The starting design is a 70-residue minibinder that lays its first and third helices against a pseudouridine synthase. The structures and binding effects described here are all computed, not measured, and may be mistaken.

Target: MHDSSSQLDSNPVNSPGQSEPHRHYKIFKPHGFLSQFVPETRKSKKLLGELAHFPAGIMAIGRLDHDSEGLLLLTTDGMVSHRVRSKKIEKEYYVQIDGDIDDEAIIRLRLGVEIGIKGEKYLTLPCKVFKLDGEPRLPDNGRKIRDPRHGPMSWVSITISEGKNRQIRKMTAAAGFPTMRLVRVRIGNIMLDNMQPGEVIELTEITSVL

Starting design: MDNREFFDEITDLAALLREHSPKLSKSSFVKLVEKALEFLKKRFGPKNKKLFEVVEKLFKKKIKLYLKKQ

Predicted starting complex, target first:
């Protein structure tokens, strides 16, 4: 019997923040979008609110650079946002790089490379890196296809749990293989899957799957 | 030959060494690095001589960087 009227009367308010169901999403952030809902001064870049109608109080959990693509989590729950950002959750990226990467460069990336952060050198943490076998299945981002006469390109997977400013791009450049395309494909156990650019998928929860 | 095992081992050792650098004196840390490299050389050196030489050079170059934080 689920007559809970006395239970509702006698229970303390279980959570004022839980009296309104929070909403959570994963999105495929397209190239050229800011990871925010409010414009930056003197910029006319595309914003996340252009992708769909979102509930009031929606916010991005972390960010991707405007010229990066892929998985970005959204929530209306500031506690979820804080919890996800506080954890050192693995984030996996597929990175198209200029050149056919060799094992020596993979070793350099795995052991850590010095990159510049706000005018100071930072040695990146050891991390998983491996060369992909061919091109990954990712949708076209609408940018020009590079003339193959400029030389080969290759793809790598890089997984990090830190997130310094433009870190992946700085790492691959330091290893001698500048980044041409950068797509976040995983945050913890949440996957980009087969999503298309601009696609929005609502999630029942975030923290239990991280 | 699949180098994935070699890559994973050097990555794990690098993470371990980075974790321990603030807990050890400089001389103790250097000895730990040399012991780790000797272990890797015995396990992987014959099959991966060129790559091991890269690893050895990189670890020795990074000793100072790992110790800066003390």
């Amino acid at each position: 019997m689920h007559d809970s009227s006395s239970q509702l009367d006698s229970n303390p308010v279980n959570s004022p923040g839980q009296s309104e169901p929070h909403r959570h999403y994963k999105i495929f952030k397209p190239h050229g979008f800011l990871s925010q809902f409010v414009p930056e001064t003197r910029k006319s870049k595309k914003l996340l609110g252009e992708l769909a109608h979102f509930p009031a109080g929606i916010m991005a959990i972390g960010r991707l650079d405007h010229d990066s693509e892929g998985l970005l989590l959204l929530t209306t729950d500031g506690m979820v946002s804080h919890r996800v950002r506080s954890k050192k959750i693995e984030k996996e990226y597929y990175v198209q790089i200029d050149g056919d990467i060799d094992d020596e460069a993979i070793i350099r990336l795995r052991l850590g490379v010095e990159i510049g952060i706000k005018g100071e050198k930072y040695l990146t943490l050891p991390c998983k890196v491996f060369k992909l076998d061919g091109e990954p299945r990712l949708p076209d981002n609408g940018r020009k296809i590079r003339d193959p006469r400029h030389g080969p390109m290759s793809w790598v997977s890089i997984t990090i749990s830190e997130g310094k400013n433009r870190q992946i791009r700085k790492m691959t450049a330091a290893a001698g293989f500048p980044t041409m395309r950068l797509v976040r494909v995983r945050i913890g156990n949440i996957m980009l899957d087969n999503m298309q650019p601009g696609e929005v998928i609502e999630l029942t929860e975030i923290t239990s799957v991280l | 030959m699949d180098n994935r095992e070699f890559f994973d081992e050097i990555t794990d050792l690098a993470a371990l060494l980075r974790e321990h650098s603030p807990k050890l004196s400089k001389s103790s840390f250097v000895k730990l690095v040399e012991k780790a490299l000797e272990f890797l050389k015995k396990r992987f050196g014959p099959k991966n001589k060129k790559l091991f030489e890269v690893v050895e050079k990189l670890f020795k170059k990074k000793i100072k960087l790992y110790l800066k934080k003390q």

On helix 1, the binder's F7 rests against the target's D103, I106, I107 and R110, D8 and T11 bond to R110, and R18 reaches the loop at L123 to P126. Helix 3 runs past the target's I107 and L111. Residues numbered above 100 are always the target's, and the parent is the best design so far.

## Mutant 1

With I to L at position 10 and L to I at position 51, the target is predicted to be engaged less well than by the parent. The binder's I10 packs against the target's I107, whereas L10 only grazes L111. Position 51 keeps its contact with D103. I suspect the lost hydrophobic packing, though the substitutions come together. The parent stays.

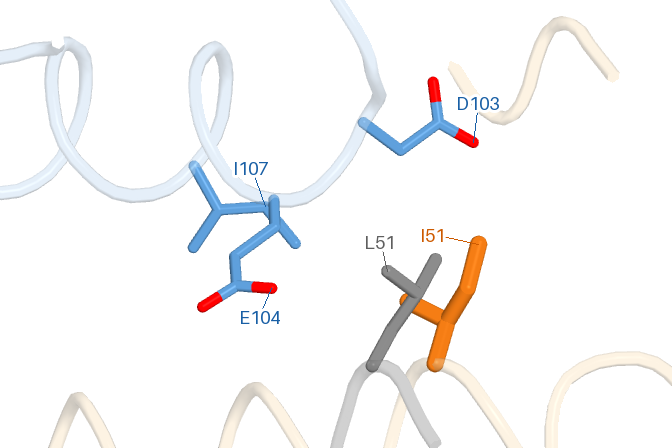
L to I at position 51 beside target D103, E104 and I107, with the old side chain gray, the new one orange and target residues blue. These views use one predicted model apiece and draw its polar contacts as dashes; the text follows the consensus of the predictions, so the two can differ.

## Mutant 2

If the binder takes R to Y at position 4 and F to K at position 7, its complex is expected to form far less readily. The parent's R4 lies on the target's F130, and F7 covers I106 and I107. The mutant has no reliable placement, so its contacts are unknown, but a charged lysine would poorly replace a ring on that hydrophobic patch. Neither is kept.

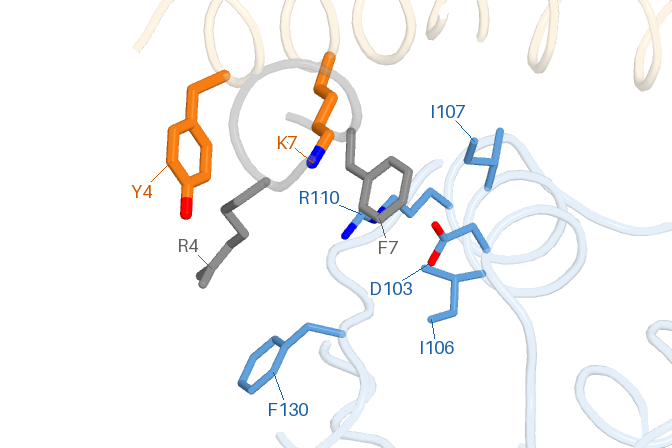
F to K at position 7 and R to Y at position 4, with target D103, I106, I107, R110 and F130.

## Mutant 3

I read T to F at position 11 with L to Y at position 51 as a large predicted loss for binding. The small T11 hydrogen-bonds to the target's R110 and fits against P126 and C127, while L51 touches D103. No convincing complex emerges, perhaps because the rings crowd these sites. Both are dropped.

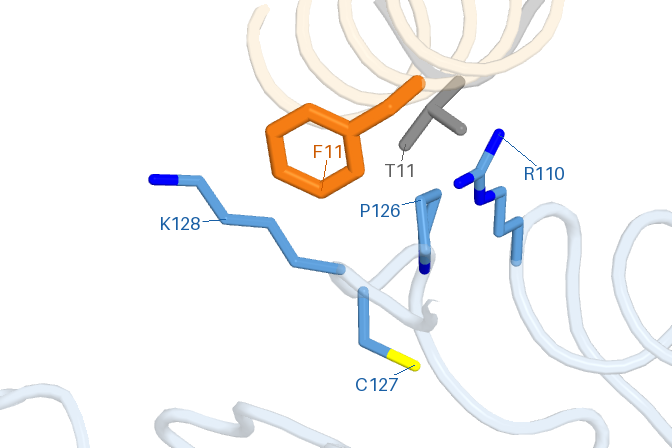
T to F at position 11, with target R110, P126, C127 and K128.

## Mutant 4

The predicted effect of R to K at position 18 and L to I at position 65 is that binding gets neither stronger nor weaker. K18 retains packing on the target's L125 but gives up arginine's hydrogen bonds to the L123 and T124 backbone. Position 65 shifts its light touch from E114 to L123. Those bonds may be dispensable, or their loss offset. The parent stands.

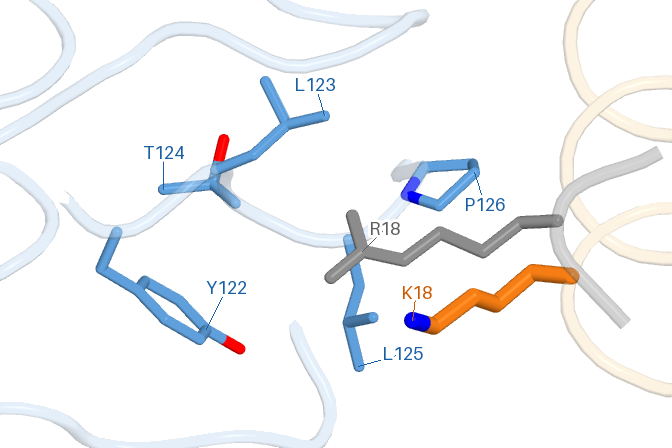
R to K at position 18, along target Y122 to P126.

## Mutant 5

With F to I at position 7 and R to V at position 18, modelled engagement is far worse than the parent's, and the binder finds no dependable pose. Isoleucine is hydrophobic but lacks the ring's breadth over the target's I106 and I107, and valine is probably too short to reach the L123 loop. Either could be responsible, and both are discarded.

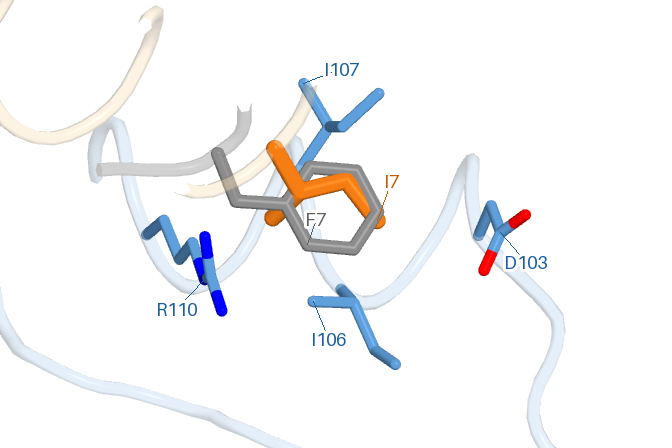
F to I at position 7, with target D103, I106, I107 and R110.

## Mutant 6

Given K to H at position 50 and L to I at position 65, the complex is predicted to form more readily. Position 50 has no persistent target contact before or after, and I65 brushes L123 as well as the E114 that leucine touched. Such small differences hardly explain the gain. This mutant becomes the parent.

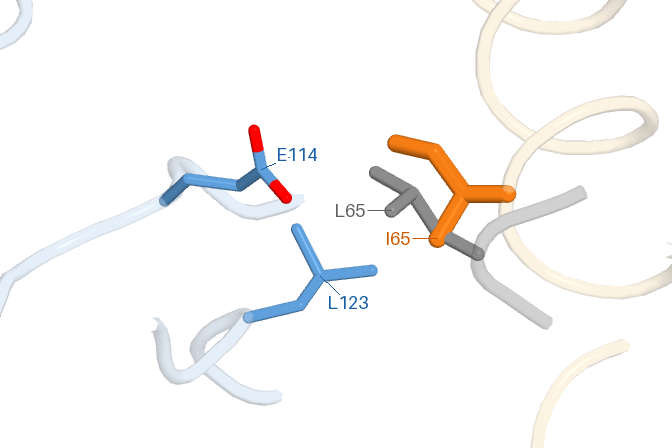
L to I at position 65, with target E114 and L123.

## Mutant 7

To my eye, H to K at position 20 with L to E at position 58 is a gain for predicted binding. Neither residue at 20 holds onto the target. E58 loses leucine's contact with I107 but still lies against R108 and L111, and the binder's I65 now packs on E114. A carboxylate near R108 may be favorable, although no salt bridge appears. Both are carried forward.

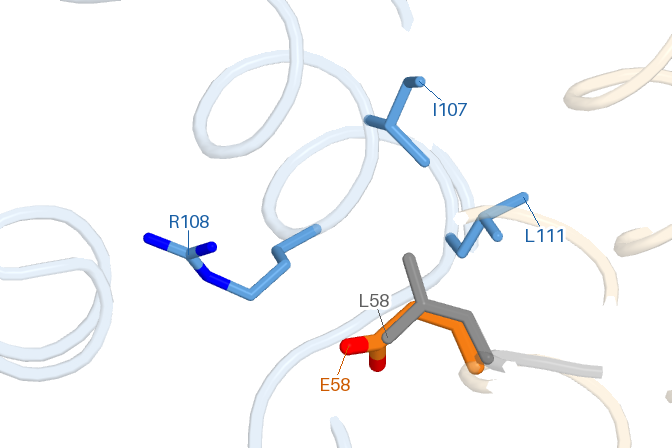
L to E at position 58, with target I107, R108 and L111.

## Mutant 8

R to Q at position 4 and K to D at position 69 should leave predicted binding about where it is. Q4 removes a positive charge near the target's R110, which it only skims, but also loses the packing on F130, so the effects may cancel. Position 69 stays off the interface. The parent is retained.

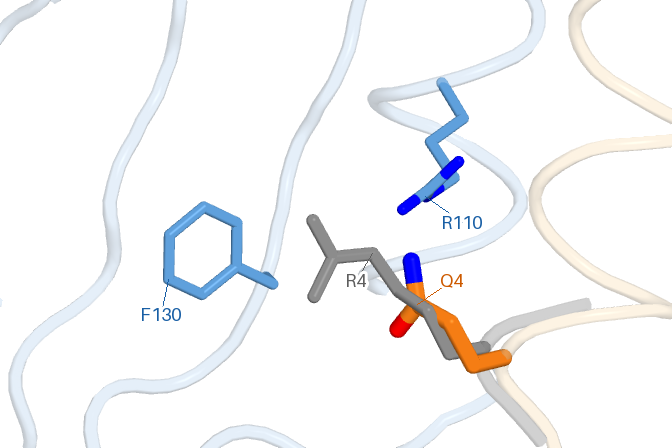
R to Q at position 4, with target R110 and F130.

## Mutant 9

With N to K at position 3 and D to N at position 8, the target is expected to be engaged about as well as by the parent. Position 3 trades a hydrogen bond to the target's D103 for a salt bridge, and position 8 makes the reverse trade at R110. Both partners stay paired, which may explain the tie. Neither is adopted.

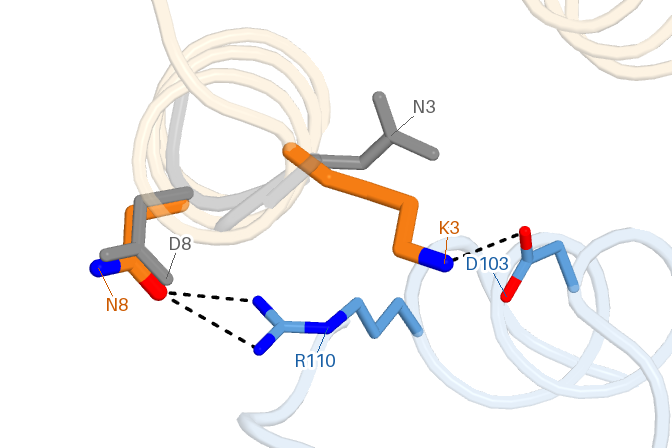
N to K at position 3 and D to N at position 8, with target D103 and R110.

## Mutant 10

If the binder undergoes D to N at position 8 and F to A at position 52, the modelled complex forms less readily. N8 again hydrogen-bonds to the target's R110, and the binder's E58 slips off L111. F52 makes no lasting target contact, so it may support the binder's own fold, though that is inference. The parent stays.

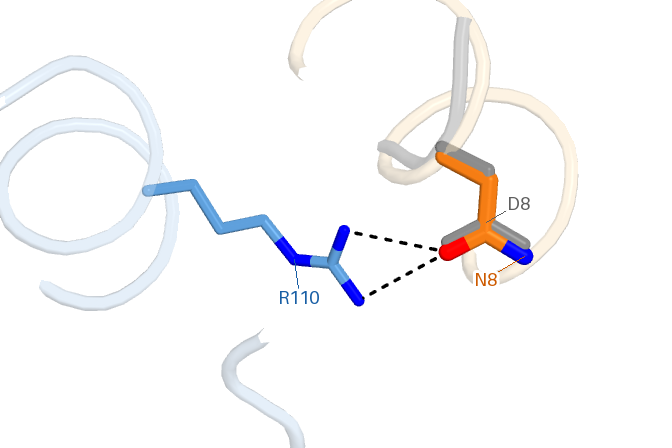
D to N at position 8, with target R110.

## Mutant 11

The way I see it, D to N at position 8 with K to L at position 62 is a non-event for predicted binding. N8 bonds to R110 as before. L62 loses lysine's hydrogen bond to the target's G112 backbone but still packs on L111 and L123, which seems to suffice even as E58 leaves L111. Nothing is carried forward.

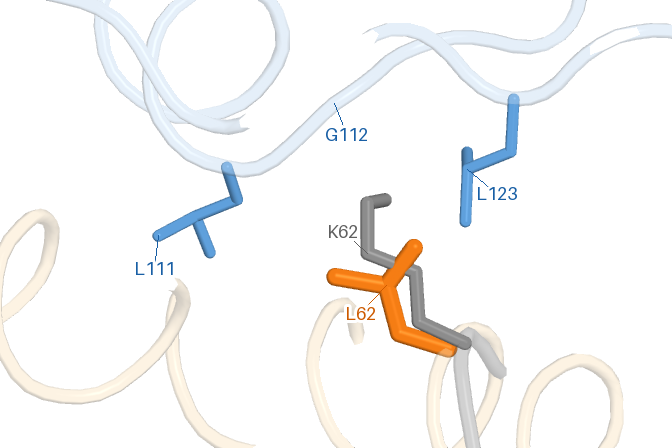
K to L at position 62, with target L111, G112 and L123.

## Mutant 12

N to K at position 3 and A to G at position 14 are expected to leave binding much the same. K3 again forms a salt bridge with the target's D103, while glycine, lacking alanine's methyl, scarcely reaches L111 and P126. That packing is either minor or compensated. The parent is unchanged.

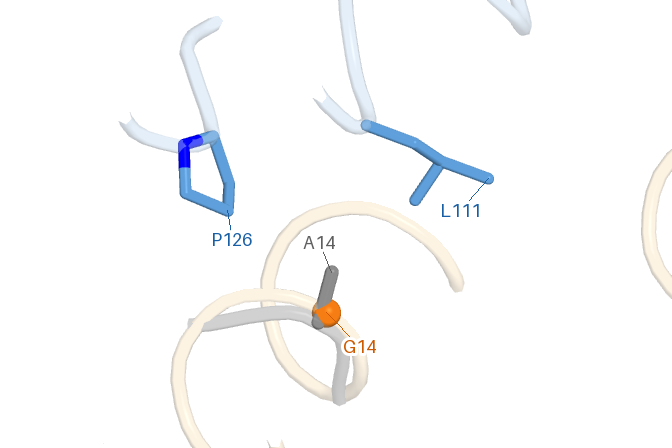
A to G at position 14, with target L111 and P126.

## Mutant 13

With A to F at position 15 and E to Q at position 58, predicted engagement falls far below the parent's. F15 still meets the target's P126, but the binder's T11 loses P126 and C127, and R18 loses its bond to L123. Q58 keeps L111 but leaves R108. The ring may displace helix 1, and the lost charge may also matter. Both are dropped.

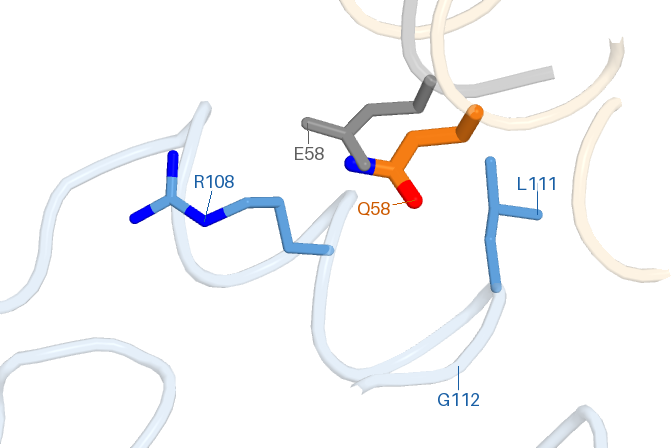
E to Q at position 58, with target R108, L111 and G112.

## Mutant 14

Given A to E at position 15 and K to L at position 62, the complex is expected to form as readily as the parent's. E15 packs on the target's P126 as alanine does, and R18 joins it, so a flexible side chain apparently fits here. L62 again keeps L111 and L123 without the G112 bond. The parent stands.

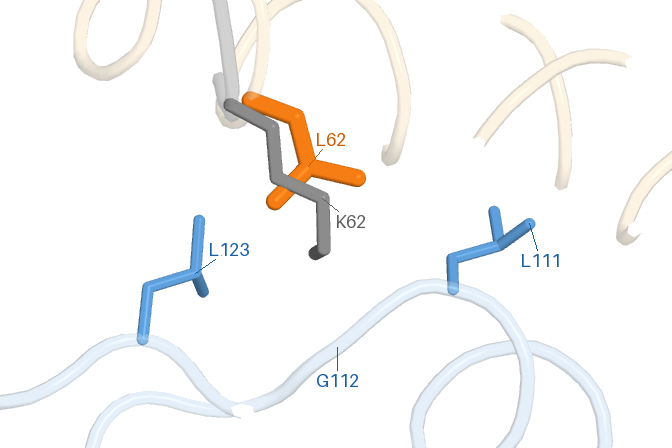
K to L at position 62, with target L111, G112 and L123.

## Mutant 15

I take D to W at position 8 with R to I at position 18 as a large loss for modelled binding. W8 only grazes the target's R110, where aspartate makes a salt bridge. I18 touches P126 but gives up L125 and the backbone bonds to L123 and T124. Losing polar attachments at both ends of helix 1 is a plausible cause. Neither is kept.

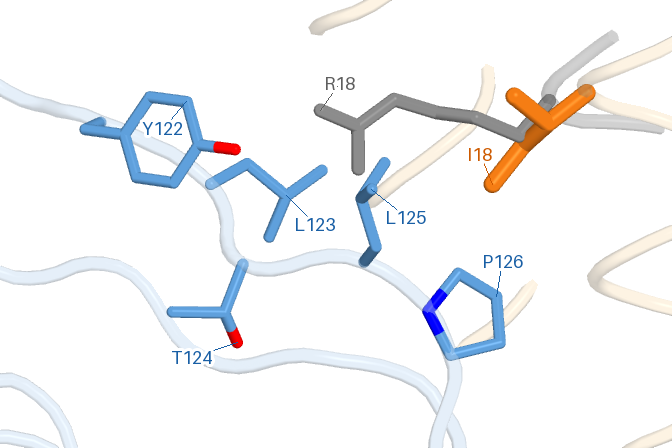
R to I at position 18, along target Y122 to P126.

## Mutant 16

The effect of D to E at position 8 and E to K at position 58 is predicted to be much weaker binding, and no trustworthy pose is found. E8 keeps the charge that pairs with the target's R110 but is longer, while K58 would put a positive charge beside R108. I suspect repulsion, without being able to separate the two. The parent stays.

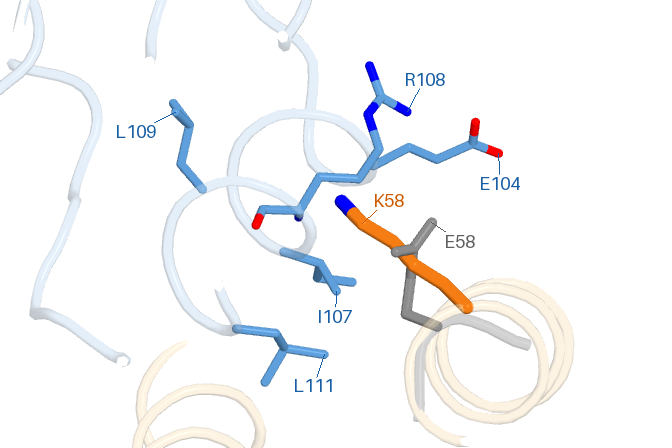
E to K at position 58, laid onto the parent's pose, with target E104, I107, R108, L109 and L111.

## Mutant 17

With D to N at position 8 and K to A at position 62, the target is predicted to be engaged less well than by the parent. N8 keeps a hydrogen bond to R110, but A62 loses the target's L111 and G112 and hardly reaches L123. Mutant 11 differs only in having leucine here and holds level, which points to lost side-chain packing. This mutant is set aside.

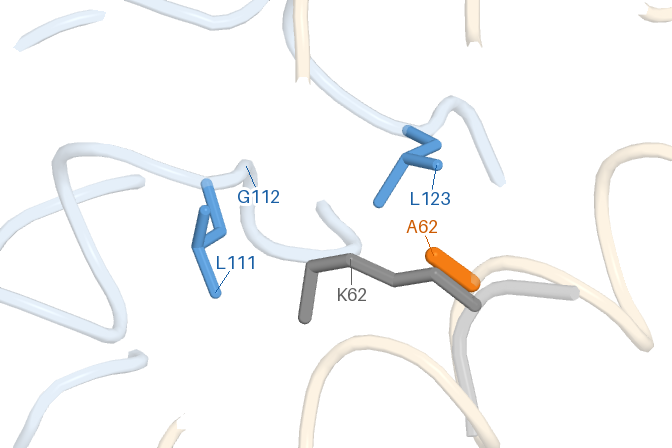
K to A at position 62, with target L111, G112 and L123.

## What the target wants

The best design is mutant 7, predicted to bind far better than the start. It carries K20, H50, E58 and I65, and in its final model H50 hydrogen-bonds to the target's E104.

Final design: MDNREFFDEITDLAALLREKSPKLSKSSFVKLVEKALEFLKKRFGPKNKHLFEVVEKEFKKKIKIYLKKQ

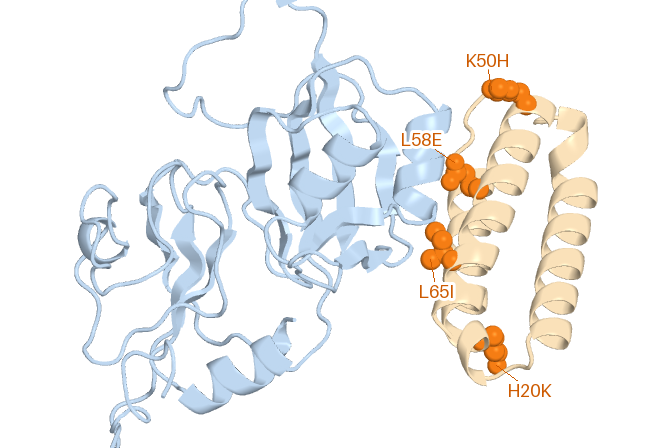
The final complex, with the target pale blue, the binder pale orange and side chains that differ from the start as orange spheres.

The predictions favor hydrophobic cover over the target's I106, I107 and L111, supplied by the binder's F7, I10, L51, V55 and F59. They favor a small polar residue at 11 and D or N at 8 facing R110, and a long R or K at 18 reaching L125. On helix 3, they favor E at 58 beside R108, and K or L at 62, long enough to pack on L111 and L123. Positions 3, 4 and 14 look more forgiving.

Because the substitutions come in pairs, most warnings are tentative. The predictions argue against replacing F7, large rings at 8, 11 or 15, branched hydrophobic residues at 18, Q or K at 58, and alanine at 52 or 62.